The feature that stands out at this binding site is an arginine on a target helix, placed where several binder side chains can reach it at once. The target is tRNA-dihydrouridine(20/20a) synthase from Bacteria, an enzyme that converts particular uridines in tRNA to dihydrouridine. The binder is a minibinder of 68 residues.

Target sequence: MMDWSDRHCRIFWRQLTQQALLYTEMVTTGALIHGQRERFLQYSGVEHPIALQLGGSNPDELAQCAKFAEDWGYDEVNLNVGCPSDRVQNNMIGACLMAHPELVRDCLKAMRDATSIDVTVKHRIGIDDADSYGQLCDFVGTVAGSGVTTFIVHARKAILQGLSPKENREIPPLRYEDVFRLKRDFPSLEIIINGGISSHEQITGLLKSVDGVMLGREAYHNPGILLEVDQRYYGVTGCDSDKVSALRGLYPYIDEHVAKGAPLNHISRHLLGLFNGQAGARQFRRYLSENAHKAGSGSHTIEEALAKLGQ

Starting binder sequence: DDDDILEDDYLRLRYWKSDDDDDYQAEIFPYDPDGGGFEFVFYAYLDEAEFRRLLRAFRRLIRRRRRR

Modelled complex:
């Protein structure tokens, strides 16, 4: 998710779950090669396990950036073949690459040859009118020739022209059944399902048919879903986590951030959905909105916002 | 207008309705053509009337810049 899962967001999510693999926002090869590389690659050690998600279509550039991911200590590097944004389509990035499975195969092979960390791919079930199950199988079969064995499948096709980003998330129907079939037809591949997943009941049901689940915007808007992930899916026992304790665990990070002169609102904007459904949640959100930009704000500002719960 | 993003060459407004009530979260960034962005972000959590005023003001701002 572009501009959503920055490192502050991932540190916050890490207070809720220790076991989930966290993904960066998509970073283009151009940004890493020609831009301020350290800015895009920087992360805190507590974020592990962490994956770098790349956008690009040049095998040599992707190999170079996969090596950057390895050198920076990332646990995985991922190629994005699913983003439908018009901004990335003009640069041959994202979902439009589904029309070029041999190029995607060559990109992924180049990434694998350059690194020893896991290389994975995220794609959709189709693009535009090229959305038959047979075409999905042809794509996956070709791309698997790279040696990549982990496929994250967004269960909604992308419409490359004429839909806004919001419409692309909502109008094409979710076809989970195609992803279940994909796992049956490619049993040696690790198939991870993505799209429209917002409850533990859905996750539990999906895991009967596929190897894993990736959460998107739902984890950002309702981060409380992450609180039970370690217990439910990773067998962690004796966990006495709650939302307030998890949020207070973020305070040392907040204190360090503001001590360096950086504003609280860079972190606090990620917290607004944590208490959804609880009494005082609206007042919590309003308090942060009205106060987190002010000079002198910090973890005490968060504690003051917590006092609004229950009102 | 229900779009998640309004932008021009210099500014991006991103917004969404709260899952929990009828309010909105709105965020404004300087536009970054390289995809990395500036680190400075302004956000507000707004009721519907406040949000509609923000949306109208932002639309007027980007319309003037596009015309010229």
């Amino acid at each position: 998710m572009m501009d959503w899962s920055d490192r502050h967001c991932r540190i916050f999510w890490r207070q809720l779950t220790q076991q989930a693999l966290l993904y960066t926002e998509m970073v283009t090869t151009g940004a890493l090669i020609h831009g301020q590389r350290e800015r895009f690659l920087q992360y805190s050690g507590v974020e592990h396990p962490i994956a770098l998600q790349l956008g690009g279509s040049n095998p040599d550039e992707l190999a170079q950036c996969a090596k950057f991911a390895e050198d920076w200590g990332y646990d995985e590097v991922n190629l994005n073949v699913g983003c439908p944004s018009d901004r990335v389509q003009n640069n041959m990035i994202g979902a439009c690459l589904m029309a070029h499975p041999e190029l995607v195969r060559d990109c992924l092979k180049a990434m694998r040859d350059a690194t020893s960390i896991d290389v994975t791919v995220k794609h959709r079930i189709g693009i535009d009118d090229a959305d038959s199950y047979g075409q999905l199988c042809d794509f996956v079969g070709t791309v698997a020739g790279s040696g990549v064995t982990t496929f994250i499948v967004h269960a909604r096709k992308a419409i490359l022209q004429g839909l806004s980003p919001k419409e692309n998330r909502e109008i094409p129907p979710l076809r989970y059944e195609d992803v279940f079939r994909l796992k049956r037809d490619f049993p040696s591949l690790e198939i991870i399902i993505n799209g429209g997943i917002s409850s533990h009941e859905q996750i539990t049901g999906l895991l009967k048919s596929v190897d894993g689940v990736m959460l998107g915007r739902e984890a950002y808007h309702n981060p409380g879903i992450l609180l039970e992930v370690d217990q439910r899916y990773y067998g962690v026992t004796g966990c006495d986590s709650d939302k307030v304790s998890a949020l207070r665990g973020l305070y040392p990070y907040i204190d360090e951030h503001v001590a360096k002169g950086a504003p609280l609102n860079h972190i606090s904007r990620h917290l607004l959905g944590l208490f959804n459904g609880q009494a005082g949640a609206r007042q919590f959100r309003r308090y942060l909105s009205e106060n987190a930009h002010k000079a002198g704000s910090g973890s005490h500002t968060i504690e003051e916002a917590l006092a609004k719960l229950g009102q | 207008d229900d779009d998640d993003i309004l932008e021009d060459d210099y500014l991006r407004l991103r917004y969404w309705k709260s899952d929990d009530d009828d309010d909105y979260q709105a965020e404004i960034f300087p536009y970054d053509p390289d995809g990395g962005g500036f680190e400075f972000v302004f956000y507000a959590y707004l009721d519907e009337a406040e949000f509609r005023r923000l949306l109208r003001a932002f639309r007027r701002l980007i319309r003037r810049r596009r015309r010229r």

That arginine is the target's R269. In the starting model, binder E27 formed a salt bridge with it, the Q25 side chain hydrogen-bonded to its backbone, and Y43 packed against it. More arginines lay nearby, among them R282, R285 and R286, and the target's W4 offered an aromatic surface at another edge. The structures and outcomes here were computed, not measured: the effect of each sequence change was inferred from how a structure prediction model scored the interface. Each mutant was built on the running best, and replaced it only if predicted to be better.

Mutant 1: R14F, W16F, Y45W

Two mutations fell on strand 2 and one on strand 4. R14 packed on the target's D3 and W4 and hydrogen-bonded to the backbone of M2 and D3. W16 packed on W4, Y220 and H221, with a hydrogen bond to H221. Y45 packed on R285 and R286 and hydrogen-bonded to R285. Against the target, the triple mutant was predicted to perform far worse than the running best, which stayed as it was. None of the new side chains settled into a reliable position. Phenylalanine cannot hydrogen-bond through its side chain, which may have cost contacts at 14 and 16, but the three effects cannot be separated.

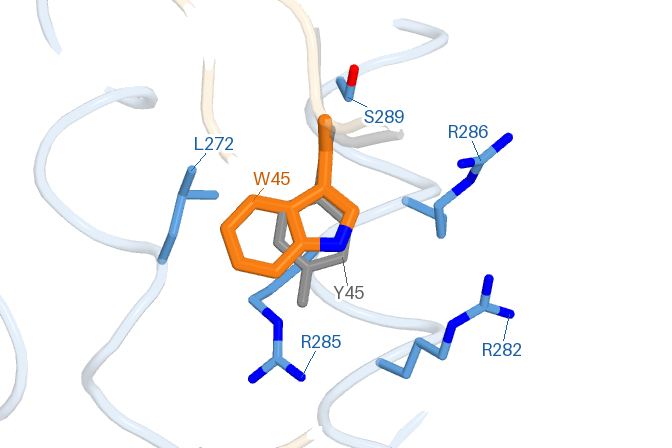
Y45W in close-up, with the old side chain gray, the new one orange, and the target's L272, R282, R285, R286 and S289 blue. The close-ups each come from a single predicted structure, whose polar contacts are dashed; the text counts only contacts that most of the models share.

Mutant 2: D23Q, Q25M, E27D

D23, in a loop, formed a salt bridge with R282. On strand 3, Q25 packed on L272 and bonded to the backbone of R269, while E27 paired with the charge of R269. What this mutant did to predicted binding, relative to the running best, was reduce it sharply, so it was set aside. The model placed none of the three replacements with confidence. Losing the charge at 23 and the polar group at 25 probably hurt, though no single mutation can be blamed.

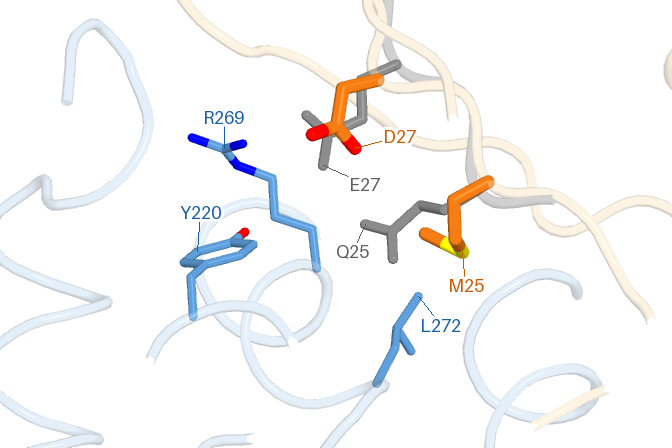
Q25M and E27D laid onto the earlier design's pose, near the target's Y220, R269 and L272.

Mutant 3: W16E, Q25W, Y43V

W16 and Q25 had the contacts already described. Y43, on strand 4, was the most connected residue: it packed on N265, S268, R269, L272, L288 and S289, and hydrogen-bonded to S268 and to the backbone of L288. Basically, the three mutations pushed predicted binding steeply downward, and the running best was kept. Again no dependable placement emerged. Valine is smaller than tyrosine and has no hydroxyl, a plausible part of the loss, but only a part.

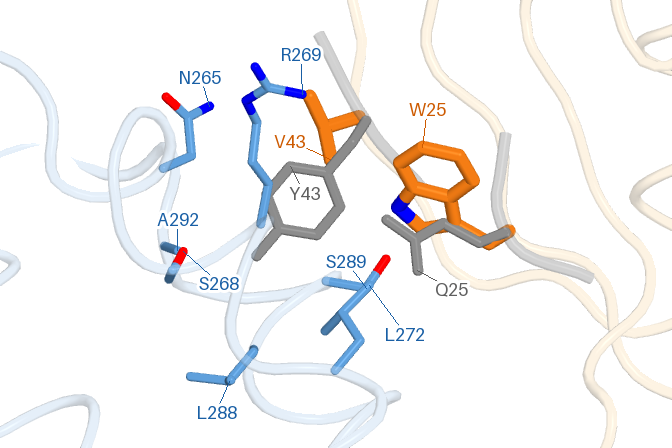
Y43V and Q25W in close-up, with the target's N265, S268, R269, L272, L288, S289 and A292.

Mutant 4: D4Y, D19Y, L46Y

This mutant put tyrosine at three places. D4, on strand 1, packed on the target's K166; D19, in a loop, hydrogen-bonded to N222; L46, on strand 4, came only marginally near R286. After the change, the binder was predicted to bind much more loosely, and it was not carried forward. The new tyrosines had no trustworthy positions. Two negative charges had been exchanged for bulky neutral rings beside a largely basic surface, which may have contributed.

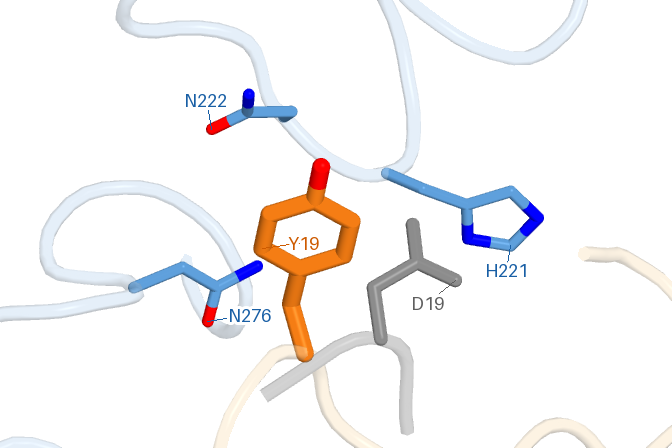
D19Y in close-up, with the target's H221, N222 and N276.

Mutant 5: D4E

Here D4, the strand 1 residue against K166, was changed alone, to a side chain of the same charge but greater length. The predicted binding outlook was negative: worse than the running best, which remained in place. E4 made only a fleeting approach to P165. Elsewhere, W16 lost its hydrogen bond to H221, Q25 its bond to the R269 backbone, and Y43 its packing on S268. The extra length probably did not fit this spot.

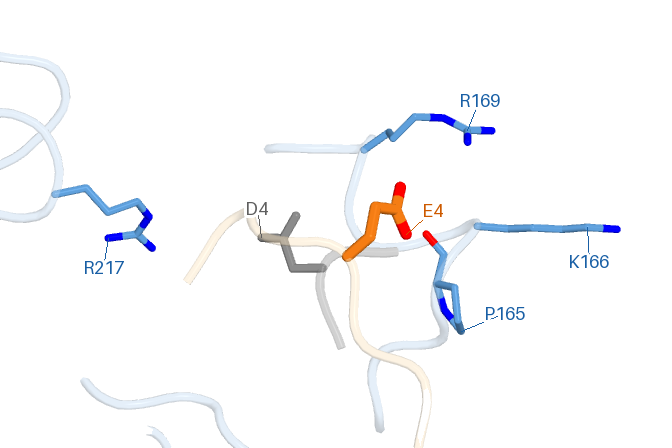
D4E in close-up, with the target's P165, K166, R169 and R217.

Mutant 6: E50V

E50, on helix 1, formed a salt bridge with the target's R286. Valine took its place. Binding to the target after E50V was predicted, tentatively, to be greatly reduced, and the running best stood. V50 had no well-defined position. Valine carries no charge, so it could not have replaced the salt bridge, the likeliest reason for the drop.

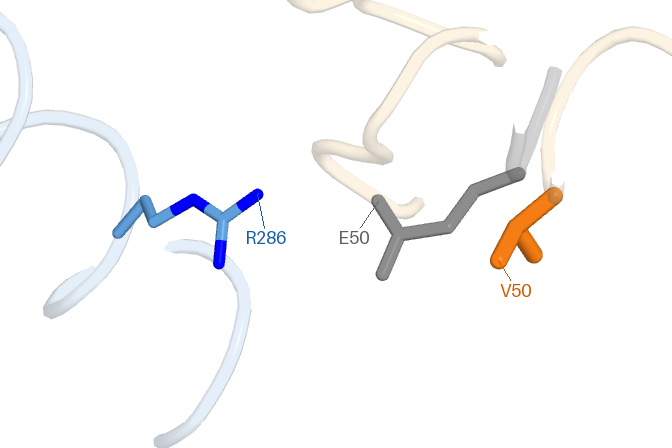
E50V in close-up, with the target's R286.

Mutant 7: W16I

W16 was now changed by itself, to isoleucine. In the running best it packed on W4, Y220 and H221 and hydrogen-bonded to H221. Against the target, the W16I mutant was predicted to perform worse than the running best, and was dropped. I16 kept only the packing on H221. Binder Y31 gained packing on R87, while D19 lost its hydrogen bond to N222. Isoleucine is smaller than tryptophan and cannot hydrogen-bond through its side chain, which fits the lost contacts.

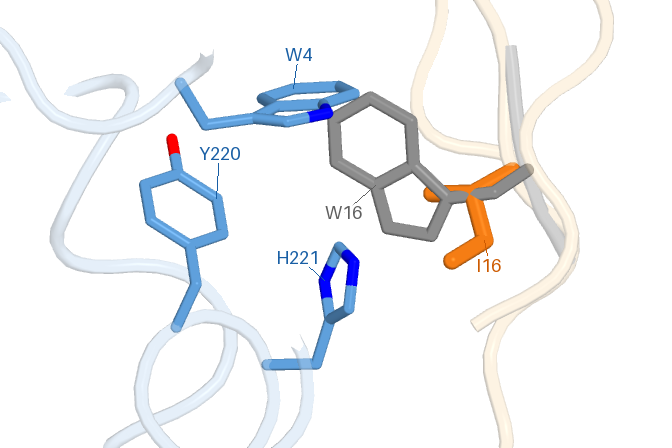
W16I in close-up, with the target's W4, Y220 and H221.

Mutant 8: W16N, D23T, Y43M

Three contact residues changed together: W16, D23 with its salt bridge to R282, and the well-connected Y43. What the mutant did to predicted binding was reduce it, so the running best was retained. N16 packed only on H221, T23 hardly met R282, and M43 held on to R269, L272 and S289. There were gains, including salt bridges from E7 to R87 and from D21 to R282, but E50 lost its bridge to R286. Smaller or uncharged side chains probably could not replace the original contacts.

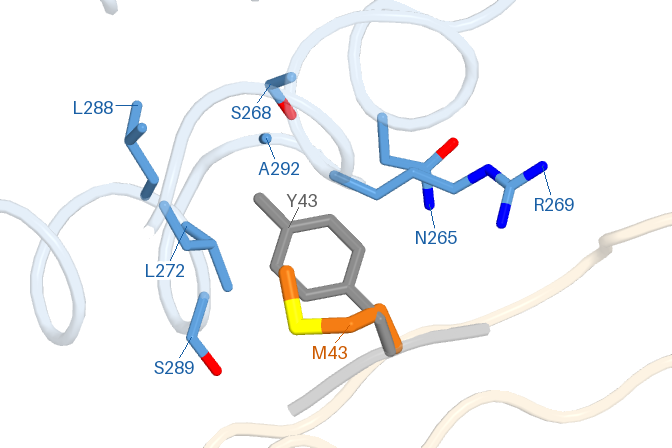
Y43M in close-up, with the target's N265, S268, R269, L272, L288, S289 and A292.

Mutant 9: D20E, E27W, Y43T

D20, in a loop, packed on N276 and R285, formed a salt bridge with R285 and hydrogen-bonded to the backbone of G277. E27 paired with R269, and Y43 had its broad set of contacts. Basically, this combination pushed predicted binding far downward, and it was discarded. No new side chain had a convincing placement. Tryptophan has no charge to offer R269, and threonine lacks tyrosine's ring; either could have mattered.

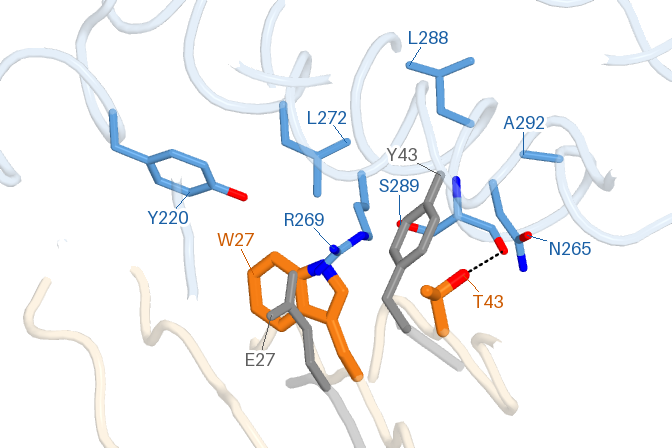
Y43T and E27W in close-up, with the target's Y220, N265, R269, L272, L288, S289 and A292.

Mutant 10: E27V, G36A, G37N

E27 was changed again, along with two glycines at the start of strand 4. Both G36 and G37 used their own backbones to hydrogen-bond to the target's R39. After these mutations, the binder was predicted to bind more loosely, and the running best was unchanged. The three new residues had no firm positions. Valine could not keep E27's salt bridge; whether the glycine changes also did harm is unclear.

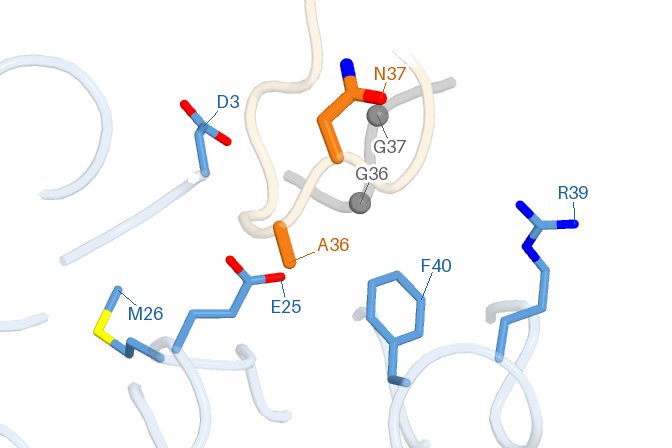
G36A and G37N in close-up, with the target's D3, E25, M26, R39 and F40.

Mutant 11: G35L

G35, in the loop just before strand 4, made only slight contact with the target's F40 and R87. Leucine replaced it. The predicted binding outlook was strongly positive: far better than the running best, so G35L became the new one. L35 packed on the target's R39, and binder E39 gained a salt bridge with that same arginine. A larger nonpolar side chain probably covered surface that glycine had left open.

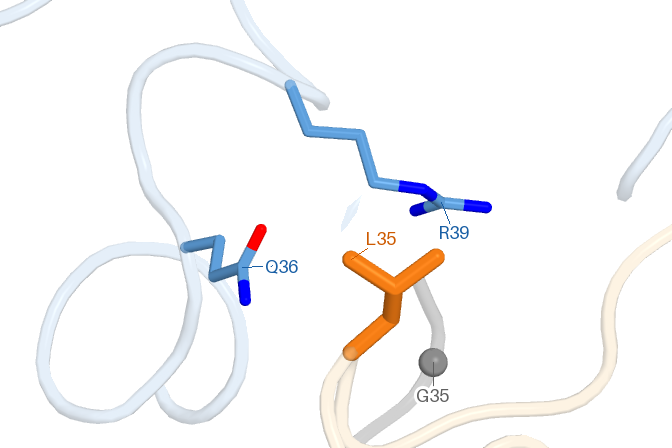
G35L in close-up, with the old binder laid onto the new pose and the target's Q36 and R39 shown.

Mutant 12: S18A

On the background carrying L35, S18 was changed to alanine. This loop residue only skirted the target's R285. Binding to the target after S18A was predicted, tentatively, to be much reduced, and the G35L design stayed the running best. A18 skirted R285 just as the serine had, while neighboring D20 lost its packing there. These contacts do not explain so large a drop.

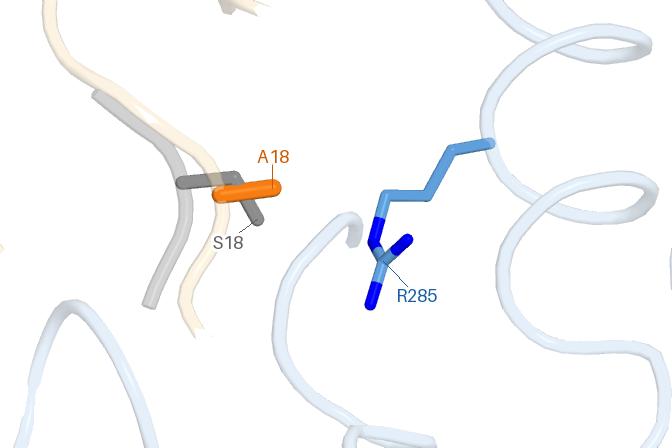
S18A in close-up, with the target's R285.

Mutant 13: Q25R

Q25 was changed alone, to arginine. The glutamine packed on L272 and its side chain bonded to the backbone of R269. Against the target, Q25R was predicted to perform far worse than the running best, and was rejected. R25 kept both contacts and also packed on R269, so missing contacts were not the problem. A second positive charge beside R269 is the likely one.

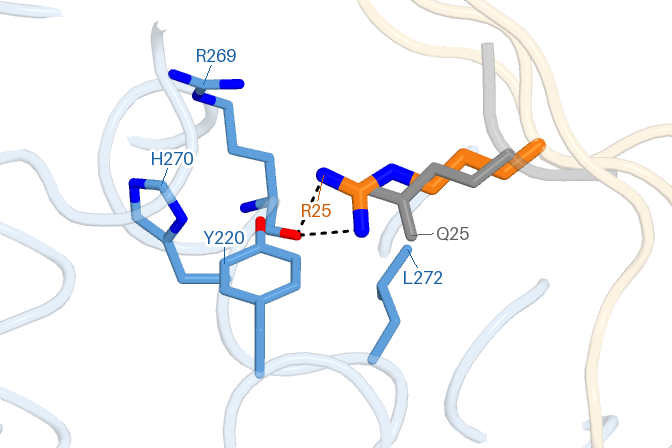
Q25R in close-up, with the target's Y220, R269, H270 and L272.

Mutant 14: D21N, F29Q, Y43N

D21, in a loop, packed on R282 and formed a salt bridge with R285. F29, on strand 3, packed on the target's D3. Y43 was as before. What the mutant did to predicted binding was reduce it severely, so the running best held. N21 and N43 made only weak contacts, and Q29 none that lasted. W16, D19 and D20 also lost contacts. Asparagine lacks both aspartate's charge and tyrosine's ring, which probably contributed.

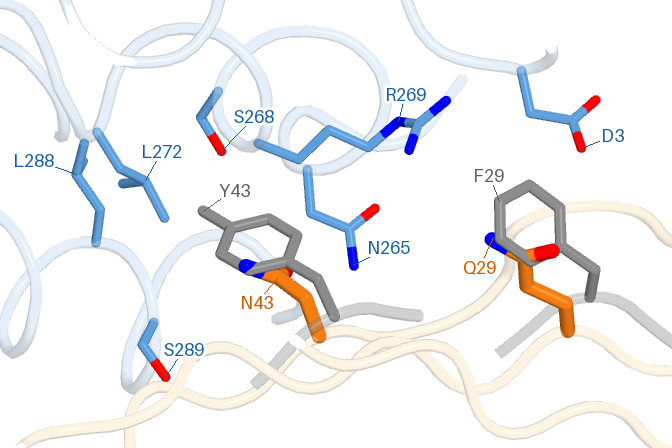
Y43N and F29Q in close-up, with the target's D3, N265, S268, R269, L272, L288 and S289.

Mutant 15: D2G, D3A, P30V

D2 and D3 sat in the loop at the binder's start, D2 at the fringe of R169 and D3 in a salt bridge with it. P30, on strand 3, had no lasting target contact. Basically, the three mutations pushed predicted binding upward, and the mutant became the running best. A3 packed on the target's W4, and D1 gained packing on R217. Against that, W16 lost its packing on Y220, and D19 lay near the like charge of E218. With gains and losses mixed, the contacts do not settle which mutation helped.

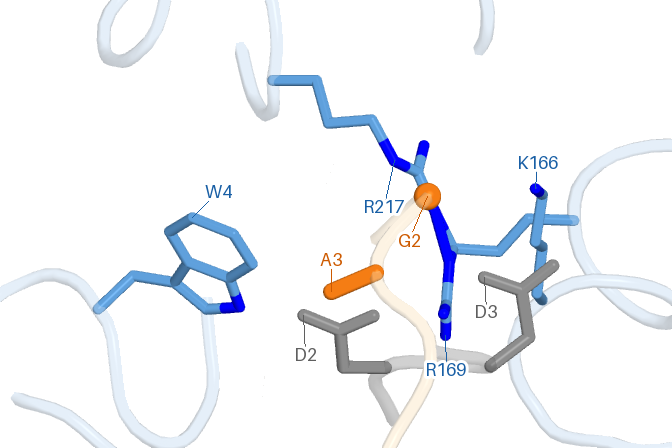
D3A and D2G in close-up, with the old binder laid onto the new pose and the target's W4, K166, R169 and R217 shown.

The overall best was this last mutant, carrying G35L, D2G, D3A and P30V, and predicted to be far better than the start.

Final binder sequence: DGADILEDDYLRLRYWKSDDDDDYQAEIFVYDPDLGGFEFVFYAYLDEAEFRRLLRAFRRLIRRRRRR

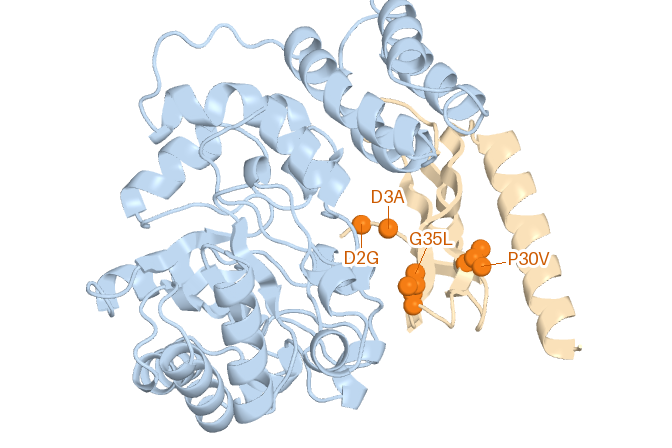
The whole final complex, target pale blue and binder pale orange, with side chains that differ from the start as orange spheres.

What this target wants from a binder

The predictions favor acidic side chains facing the target's arginines. The clearest case is position 50, where removing the glutamate alone was costly. Positions 20, 21, 23 and 27 point the same way, but were only changed in company. Acid is not needed everywhere: the final design gave up two aspartates near R169. At position 4, aspartate was preferred to the longer glutamate.

Position 16 favors tryptophan, since isoleucine alone did worse. Position 43 appears to want tyrosine; every replacement came in a losing combination, so its own share is unproven. Position 25 favors a neutral polar glutamine, and added positive charge next to R269 is best avoided. Position 35 rewards a nonpolar side chain that can cover R39. Serine at 18 is worth keeping, though the contacts do not show why.